The target is a DUF3788 domain-containing protein: MLTVIGTKAALWSEFRTYLATHYDHEPNLSIGKKEHDWTIRYRKSGKTLVTLSPEKNGFCVLVVLGKDEVTRAVEADLNPYVKHIFETAKQYHDGRWLWIRPRNKKDIESIKTLLRVKKRPKMTSEK

The starting nanobody, numbered sequentially rather than by an antibody scheme: QVQLQESGGGLVQPGGSLRLSCAASGRTDGILLMSWFRQAPGKEREFVAVAAIILDRTFYADSVQGRFTVSRDDAKNTVYLQMNSLKPEDTAVYYCAIGRFGDSGRLKFYWGQGTQVTVSA

A model of the two together, with the target as the first chain:
């Protein structure tokens, strides 16, 4: 099952478990008009927290930050890789789009930090 | 590379049930999605249901939610669509579609030939 993501399967599983444990957003398969327009969007009340795109030997995480969220993210403790993506991403009308391909656990921890800036986790254990 | 064999279509009365099957053969490693689409005469092909293997979850179009159930048998590389409480609006050619990574690393879909479902009094 996870063999299609290859060497990043452990990161994929860890991140999905984190989302399920700390957020109420449910994964939804987003299907566009074209057969290759498939993504996994974690959504609640019409809002998307994060988007996942499986890739051969990895996956891409899309986090979209609004203007207030960008301001708060400046102060976030992000590792150099994720910080560079944050600093160099273009600002669009609907937000700053962060396309992050996690390489290791430190990258995942930075993505979790960005999600906490965007939306407070549930009142359960969030460590 | 992937061959798909659909079966189970037919003529059924409103309120009736049908079960569609789609068996995948050939290059079946790395399948991420096993799905069903349909196309009524004069309409665009539309999504019906998917077994999203990558998520261990199923998803449905609003129009079939609660009436259709997608399931799979991994040993046979087969996806099923159980269709209950059928309505005339469900009349269409039903297509199996299997999503897996192509050589480019991008998700690619392979399509079956379709099986006709007709719901008529």

All structures and binding outcomes here were computed, and none was measured.

## Trial 1: Arginine in CDR2

V50R and F59I, both in CDR2, gave far lower predicted affinity than the starting design. The binder's Val50 and Phe59 had shared target Leu29, with Phe59 also covering target Pro27 and Asn28. The variant had no reliable binding pose, perhaps because this patch suits neither a new charge nor a lost ring.

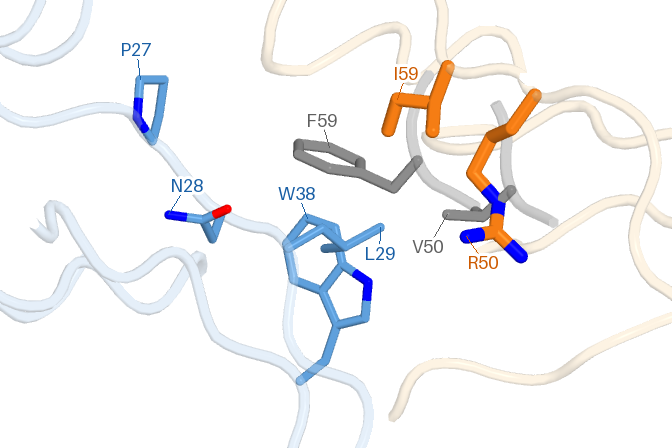
F59I and V50R near target Pro27, Asn28 and Leu29, with old side chains gray, new ones orange and target residues blue. Dashes in these pictures mark polar contacts in a single prediction; a bond that most other predictions lack is treated as absent in the text.

## Trial 2: Positions 35, 57 and 59

S35P in CDR1, with R57H and F59L in CDR2, was predicted to destabilize the starting complex greatly. The binder's Arg57 had formed a salt bridge with target Glu26, which a shorter, mostly neutral histidine would struggle to keep. Proline may also have strained the nanobody's backbone, but no dependable pose emerged to settle this.

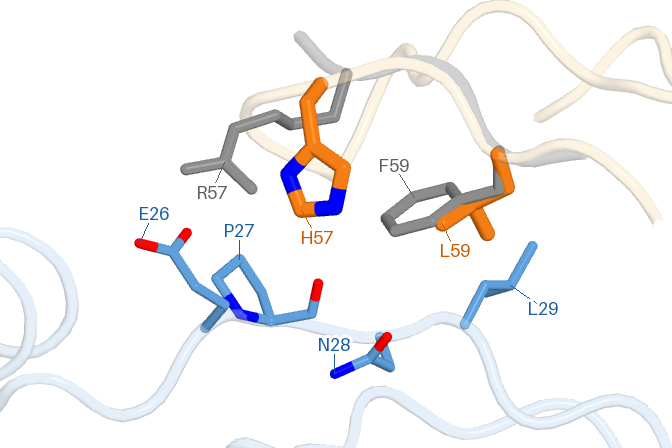
F59L and R57H, overlaid on the earlier pose, beside target Glu26 through Leu29.

## Trial 3: Across the three loops

With L33W, S35F, I54Q and R106Q, predicted affinity was far lower than at the start, and the binding geometry became uncertain. The binder's Leu33 had rested against target Leu29 and Trp38, and its Ile54 against target Ile5, Trp12 and Pro54. Bulky rings in CDR1 and a polar amide in CDR2 may both have suited these hydrophobic surfaces poorly.

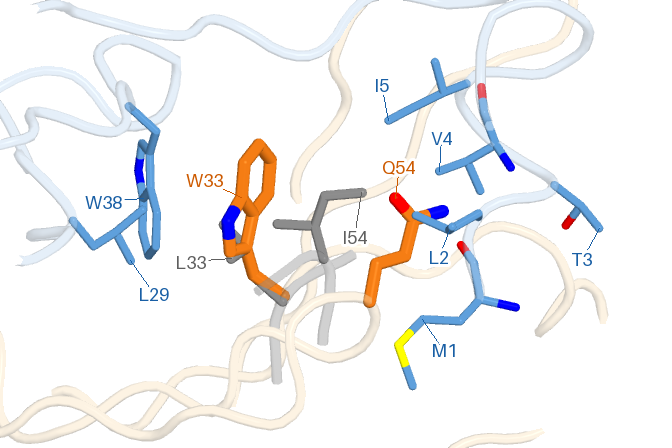
I54Q and L33W, overlaid on the earlier pose, near target Ile5, Leu29 and Trp38.

## Trial 4: Rearranging CDR2's rings

V50W, L55F and F59S were predicted to destabilize the starting complex severely. The binder's Leu55 had touched target Ile40 and Arg16, hydrogen-bonding to the latter through its backbone. The variant could not be placed reliably, so crowding by the new rings and the loss of binder Phe59 were only possible explanations.

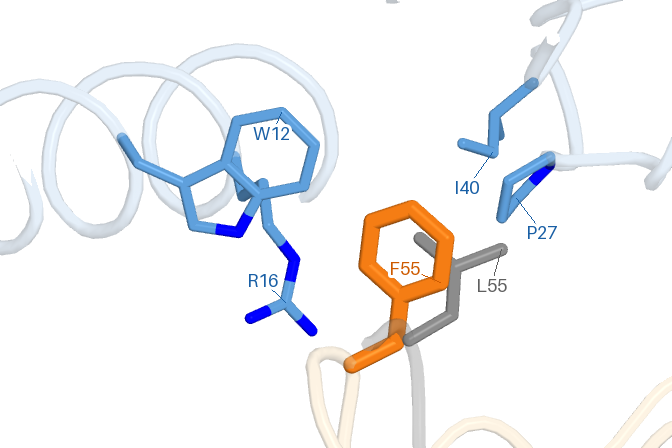
L55F among target Trp12, Arg16, Pro27 and Ile40.

## Trial 5: CDR3's phenylalanines

The CDR3 changes F101N, G102Q and F109I left predicted affinity much lower, so the starting design remained the current lead. Its Phe101 had lain against target Val4, Pro54, Glu55 and Lys56, and its Phe109 against target Trp38. No convincing pose remained, possibly because both rings went without compensating contacts.

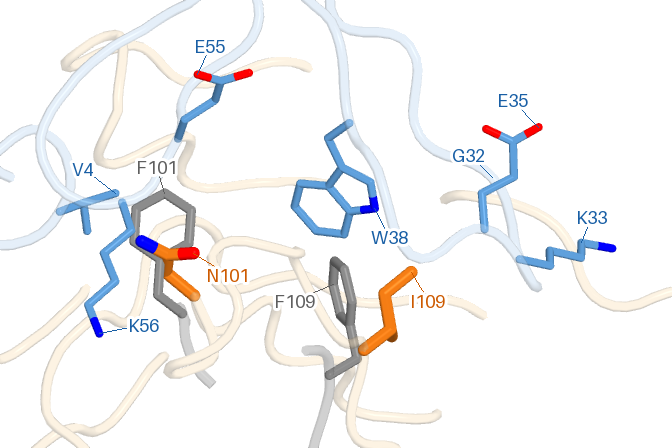
F101N and F109I with target Val4, Trp38, Glu55 and Lys56.

## Trial 6: Positions 107 and 109

L107M and F109W in CDR3 gave higher predicted affinity, and this variant became the current lead. The binder's Met107 kept leucine's contact with target Trp38, while its Trp109 left that residue and only grazed target Ile31. Meanwhile, binder Leu32 and Ile54 gained contact with target Trp38. The benefit may have been indirect, since the changed residues' own contacts did not explain it.

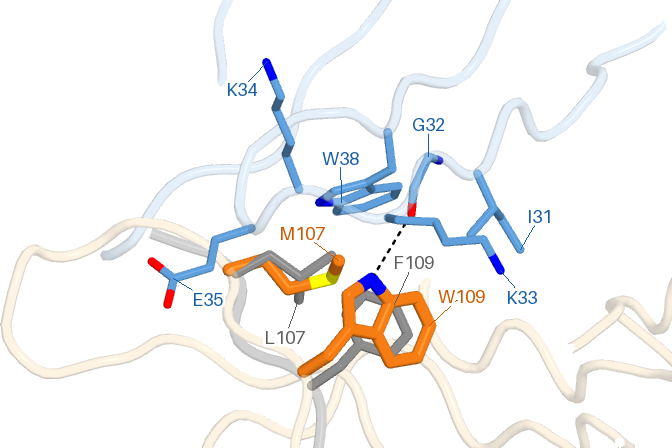
F109W and L107M near target Ile31, Glu35 and Trp38.

## Trial 7: Hydroxyls in CDR3

Together, G99S, F101T and M107S were predicted to stabilize the complex, and all were carried forward. The binder's Gly99 had made no lasting contact, but Ser99 and Ser107 each touched and hydrogen-bonded to target Trp38. Binder Thr101 retained target Glu55 and Lys56 while giving up Val4 and Pro54.

The binder's Trp109 also settled against target His36 and Trp38, bonding to the histidine's backbone. Small hydroxyl side chains may have let the loop approach closely while adding polar interactions.

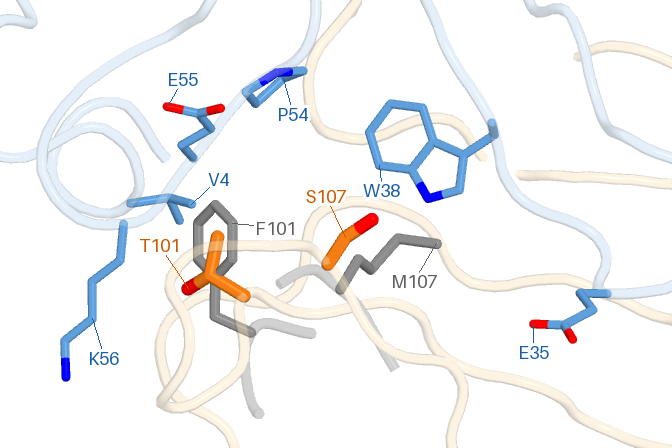
F101T and M107S beside target Trp38, Glu55 and Lys56.

## Trial 8: Positions 54 and 99

After I54F and S99L, predicted affinity was far lower than the current lead's, with no trustworthy pose. In CDR2, Ile54 had nestled among target Trp12, Trp38, Ile40 and Pro54, where phenylalanine may have been too large. In CDR3, leucine lacked the hydroxyl that let Ser99 bond to target Trp38.

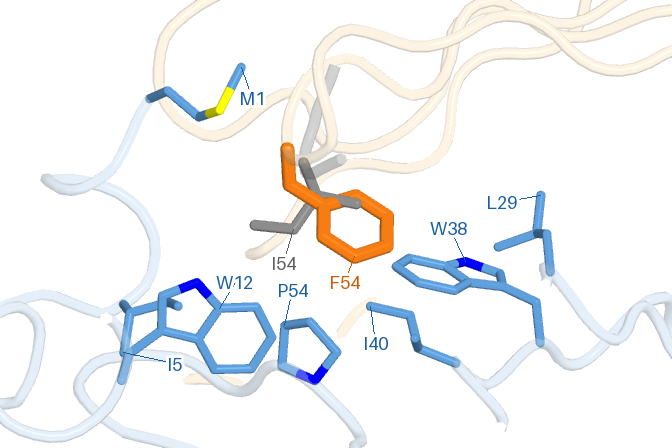
I54F, overlaid on the earlier pose, among target Trp12, Trp38, Ile40 and Pro54.

## Trial 9: Two leucines

L32E in CDR1 and L55G in CDR2 were predicted to destabilize the complex strongly. The binder's Leu32 had contacted target Val4 and Trp38, and its Leu55 target Pro27 and Ile40. The new arrangement was unresolved, but burying a carboxylate and deleting a hydrophobic side chain could each have been costly.

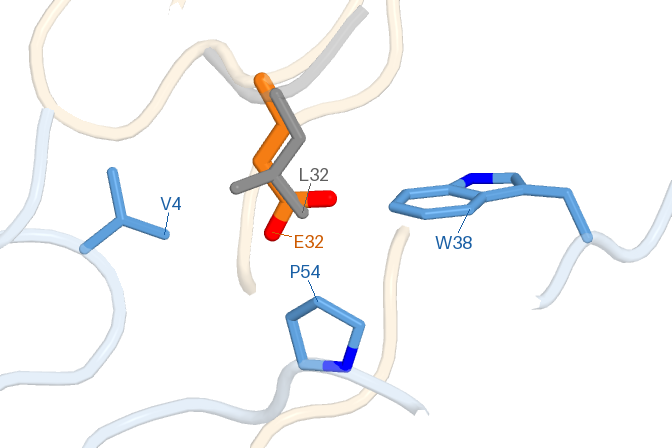
L32E, overlaid on the earlier pose, near target Val4, Trp38 and Pro54.

## Trial 10: One change per loop

Combining G30M, F59D and T101V made predicted affinity much lower. The binder's Met30 and Val101 both reached target Val4 and Lys56, but Asp59 lost phenylalanine's hold on target Asn28 and Leu29. Nearby, binder Arg57 lost its salt bridge to target Glu26 and its contact with Pro27. These CDR2 losses probably outweighed any gains.

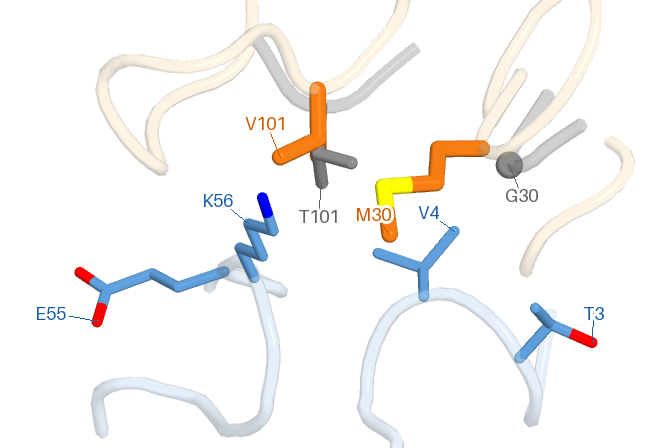
T101V and G30M with target Thr3, Val4, Glu55 and Lys56.

## Trial 11: Positions 33, 57 and 107

L33F, R57G and S107F were predicted to destabilize the complex by a wide margin. The binder's Phe33 kept leucine's partners, and its Phe107 traded serine's hydrogen bond to target Trp38 for a backbone bond to Asp37. Binder Gly57 could not form the salt bridge, while Leu32 and Ile54 lost target Trp38. Both the missing charge and the added bulk may have contributed.

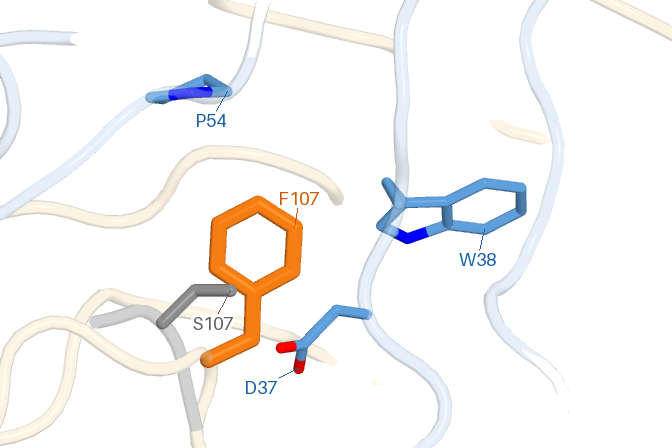
S107F beside target Asp37, Trp38 and Pro54.

## Trial 12: Tyrosine and aspartate

I31Y in CDR1 and T101D in CDR3 produced far lower predicted affinity. The binder's Ile31 had only brushed target Val4, and Tyr31 found no consistent partner. Binder Asp101 left target Glu55 and Lys56 for Leu2, Thr3 and Val4, forming new hydrogen bonds. These contacts did not explain the drop, though stripping water from aspartate may have cost more than the bonds repaid.

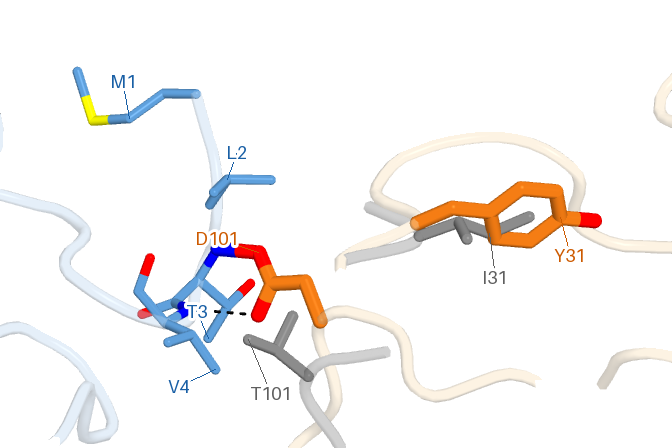
T101D and I31Y near target Met1 through Val4, with the old binder overlaid on the new pose.

## Trial 13: Aromatics at 32 and 102

With L32F and G102Y, predicted affinity was lower, leaving the trial 7 design as the current lead. In CDR1, Phe32 kept target Val4 and Trp38 and added Pro54. In CDR3, Tyr102 merely skimmed target Lys56, as glycine had. The contacts offered no clear reason for the decline.

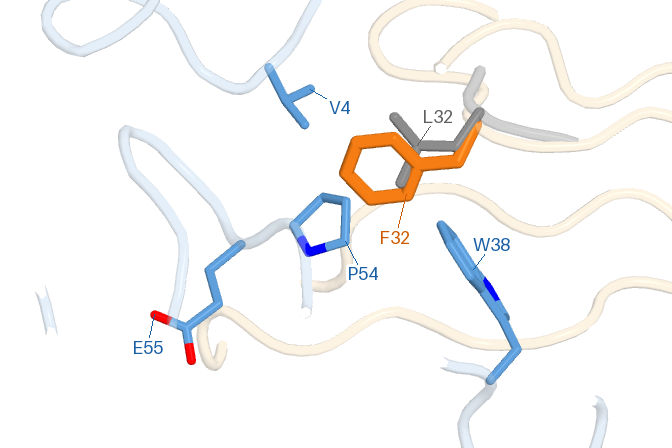
L32F with target Val4, Trp38, Pro54 and Glu55.

## Trial 14: Pairs in CDR1 and CDR3

L32A, L33I, D103K and G105Q were predicted to stabilize the complex, making this the current lead. The pose shifted, and binder Ala32 and Ile33 kept target Trp38 while releasing Val4 and Leu29, respectively.

The binder's Asp103 had lacked a stable partner, whereas Lys103 lay against target Asp37 and Thr39 and bonded through its backbone to target Ser53 and the backbone of Trp38. Binder Gln105 bonded to the backbone of target Lys56, as glycine had, and added contact with Glu55. The binder's Thr101, Gly102 and Ser104 gained backbone hydrogen bonds too. Lysine may have suited this acidic neighborhood better than aspartate, though no change was tested alone.

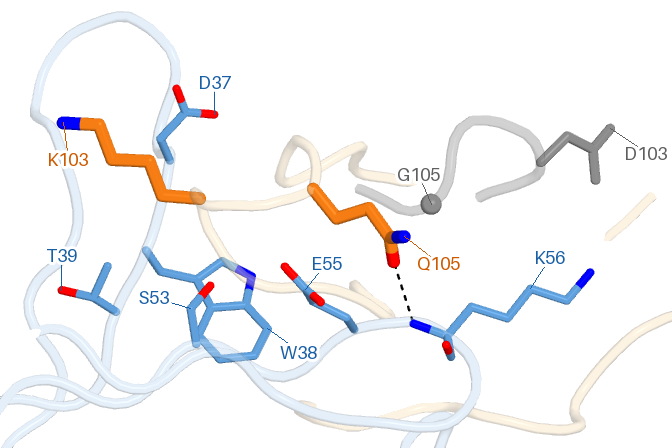
D103K and G105Q near target Asp37, Trp38, Ser53 and Glu55, with the old binder overlaid on the new pose.

## Trial 15: Positions 30, 100, 102 and 107

G30Y, R100K, G102I and S107K resulted in much lower predicted affinity. The binder's Gly30 had paired backbone to backbone with target Leu2 and Val4, and its Gly102 with target Pro54. Those bonds vanished as the pose moved, as did binder Thr101's bond to target Trp38. New contacts from binder Tyr30 and Lys107 apparently did not compensate, suggesting that the glycines had allowed a close backbone fit.

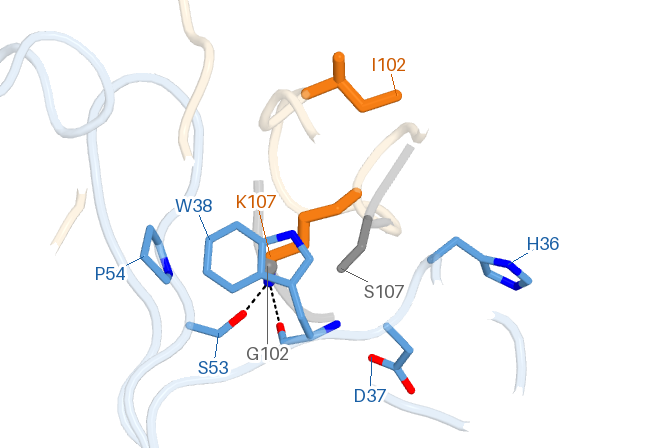
S107K and G102I beside target Asp37, Trp38, Ser53 and Pro54.

## Trial 16: Positions 54, 105 and 107

I54A, Q105N and S107K were predicted to destabilize the complex greatly, and no credible pose emerged. The binder's Ile54 had contacted target Thr3, Ile5, Trp12 and Pro54, a site alanine would probably underfill. Shortening binder Gln105 and enlarging Ser107 may also have disturbed their bonds to the target's backbone.

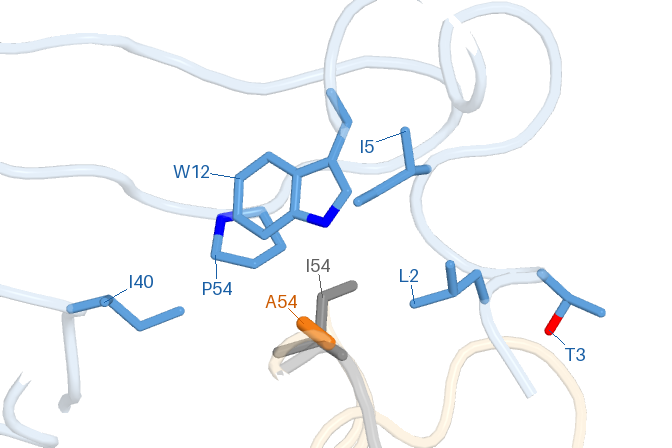
I54A among target Thr3, Ile5, Trp12 and Pro54.

## What the predictions favor

The best design came from trial 14, with far higher predicted affinity than the start and a confidently modelled interface. It carried L32A, L33I, G99S, F101T, D103K, G105Q, L107S and F109W.

Its sequence: QVQLQESGGGLVQPGGSLRLSCAASGRTDGIAIMSWFRQAPGKEREFVAVAAIILDRTFYADSVQGRFTVSRDDAKNTVYLQMNSLKPEDTAVYYCAISRTGKSQRSKWYWGQGTQVTVSA

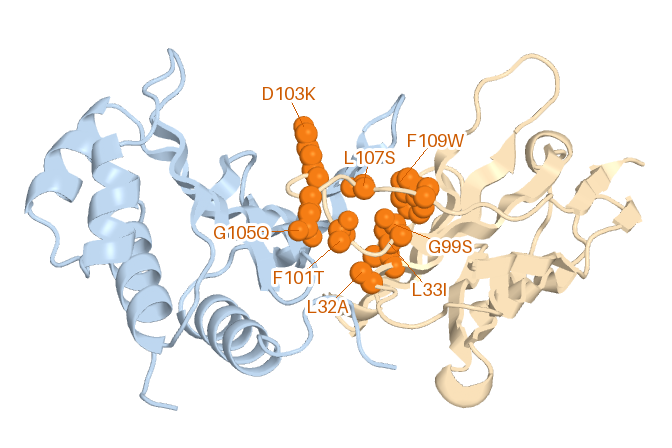
The final complex, with the target pale blue, the binder pale orange and side chains that differ from the start as orange spheres.

The predictions favor surrounding target Trp38 with compact side chains: nonpolar Ala32 and Ile33, and hydrogen-bonding Ser99 and Ser107. The binder's Trp109 adds a ring against target His36 and Trp38. They also favor close backbone pairing, with glycine at binder positions 30 and 102 and a polar CDR3 whose Thr101, Lys103, Ser104 and Gln105 meet the target strands around Trp38 and Ser53.

In CDR2, they favor the original residues: aliphatic Val50, Ile54 and Leu55 for hydrophobic packing, aromatic Phe59 over target Pro27 through Leu29, and positive Arg57 opposite target Glu26.

They argue against putting charges on hydrophobic patches, stripping CDR2's side chains, and adding bulk at the small residues near the target's backbone and Trp38. Because every trial combined changes, these preferences are firmer for the combinations than for any single position.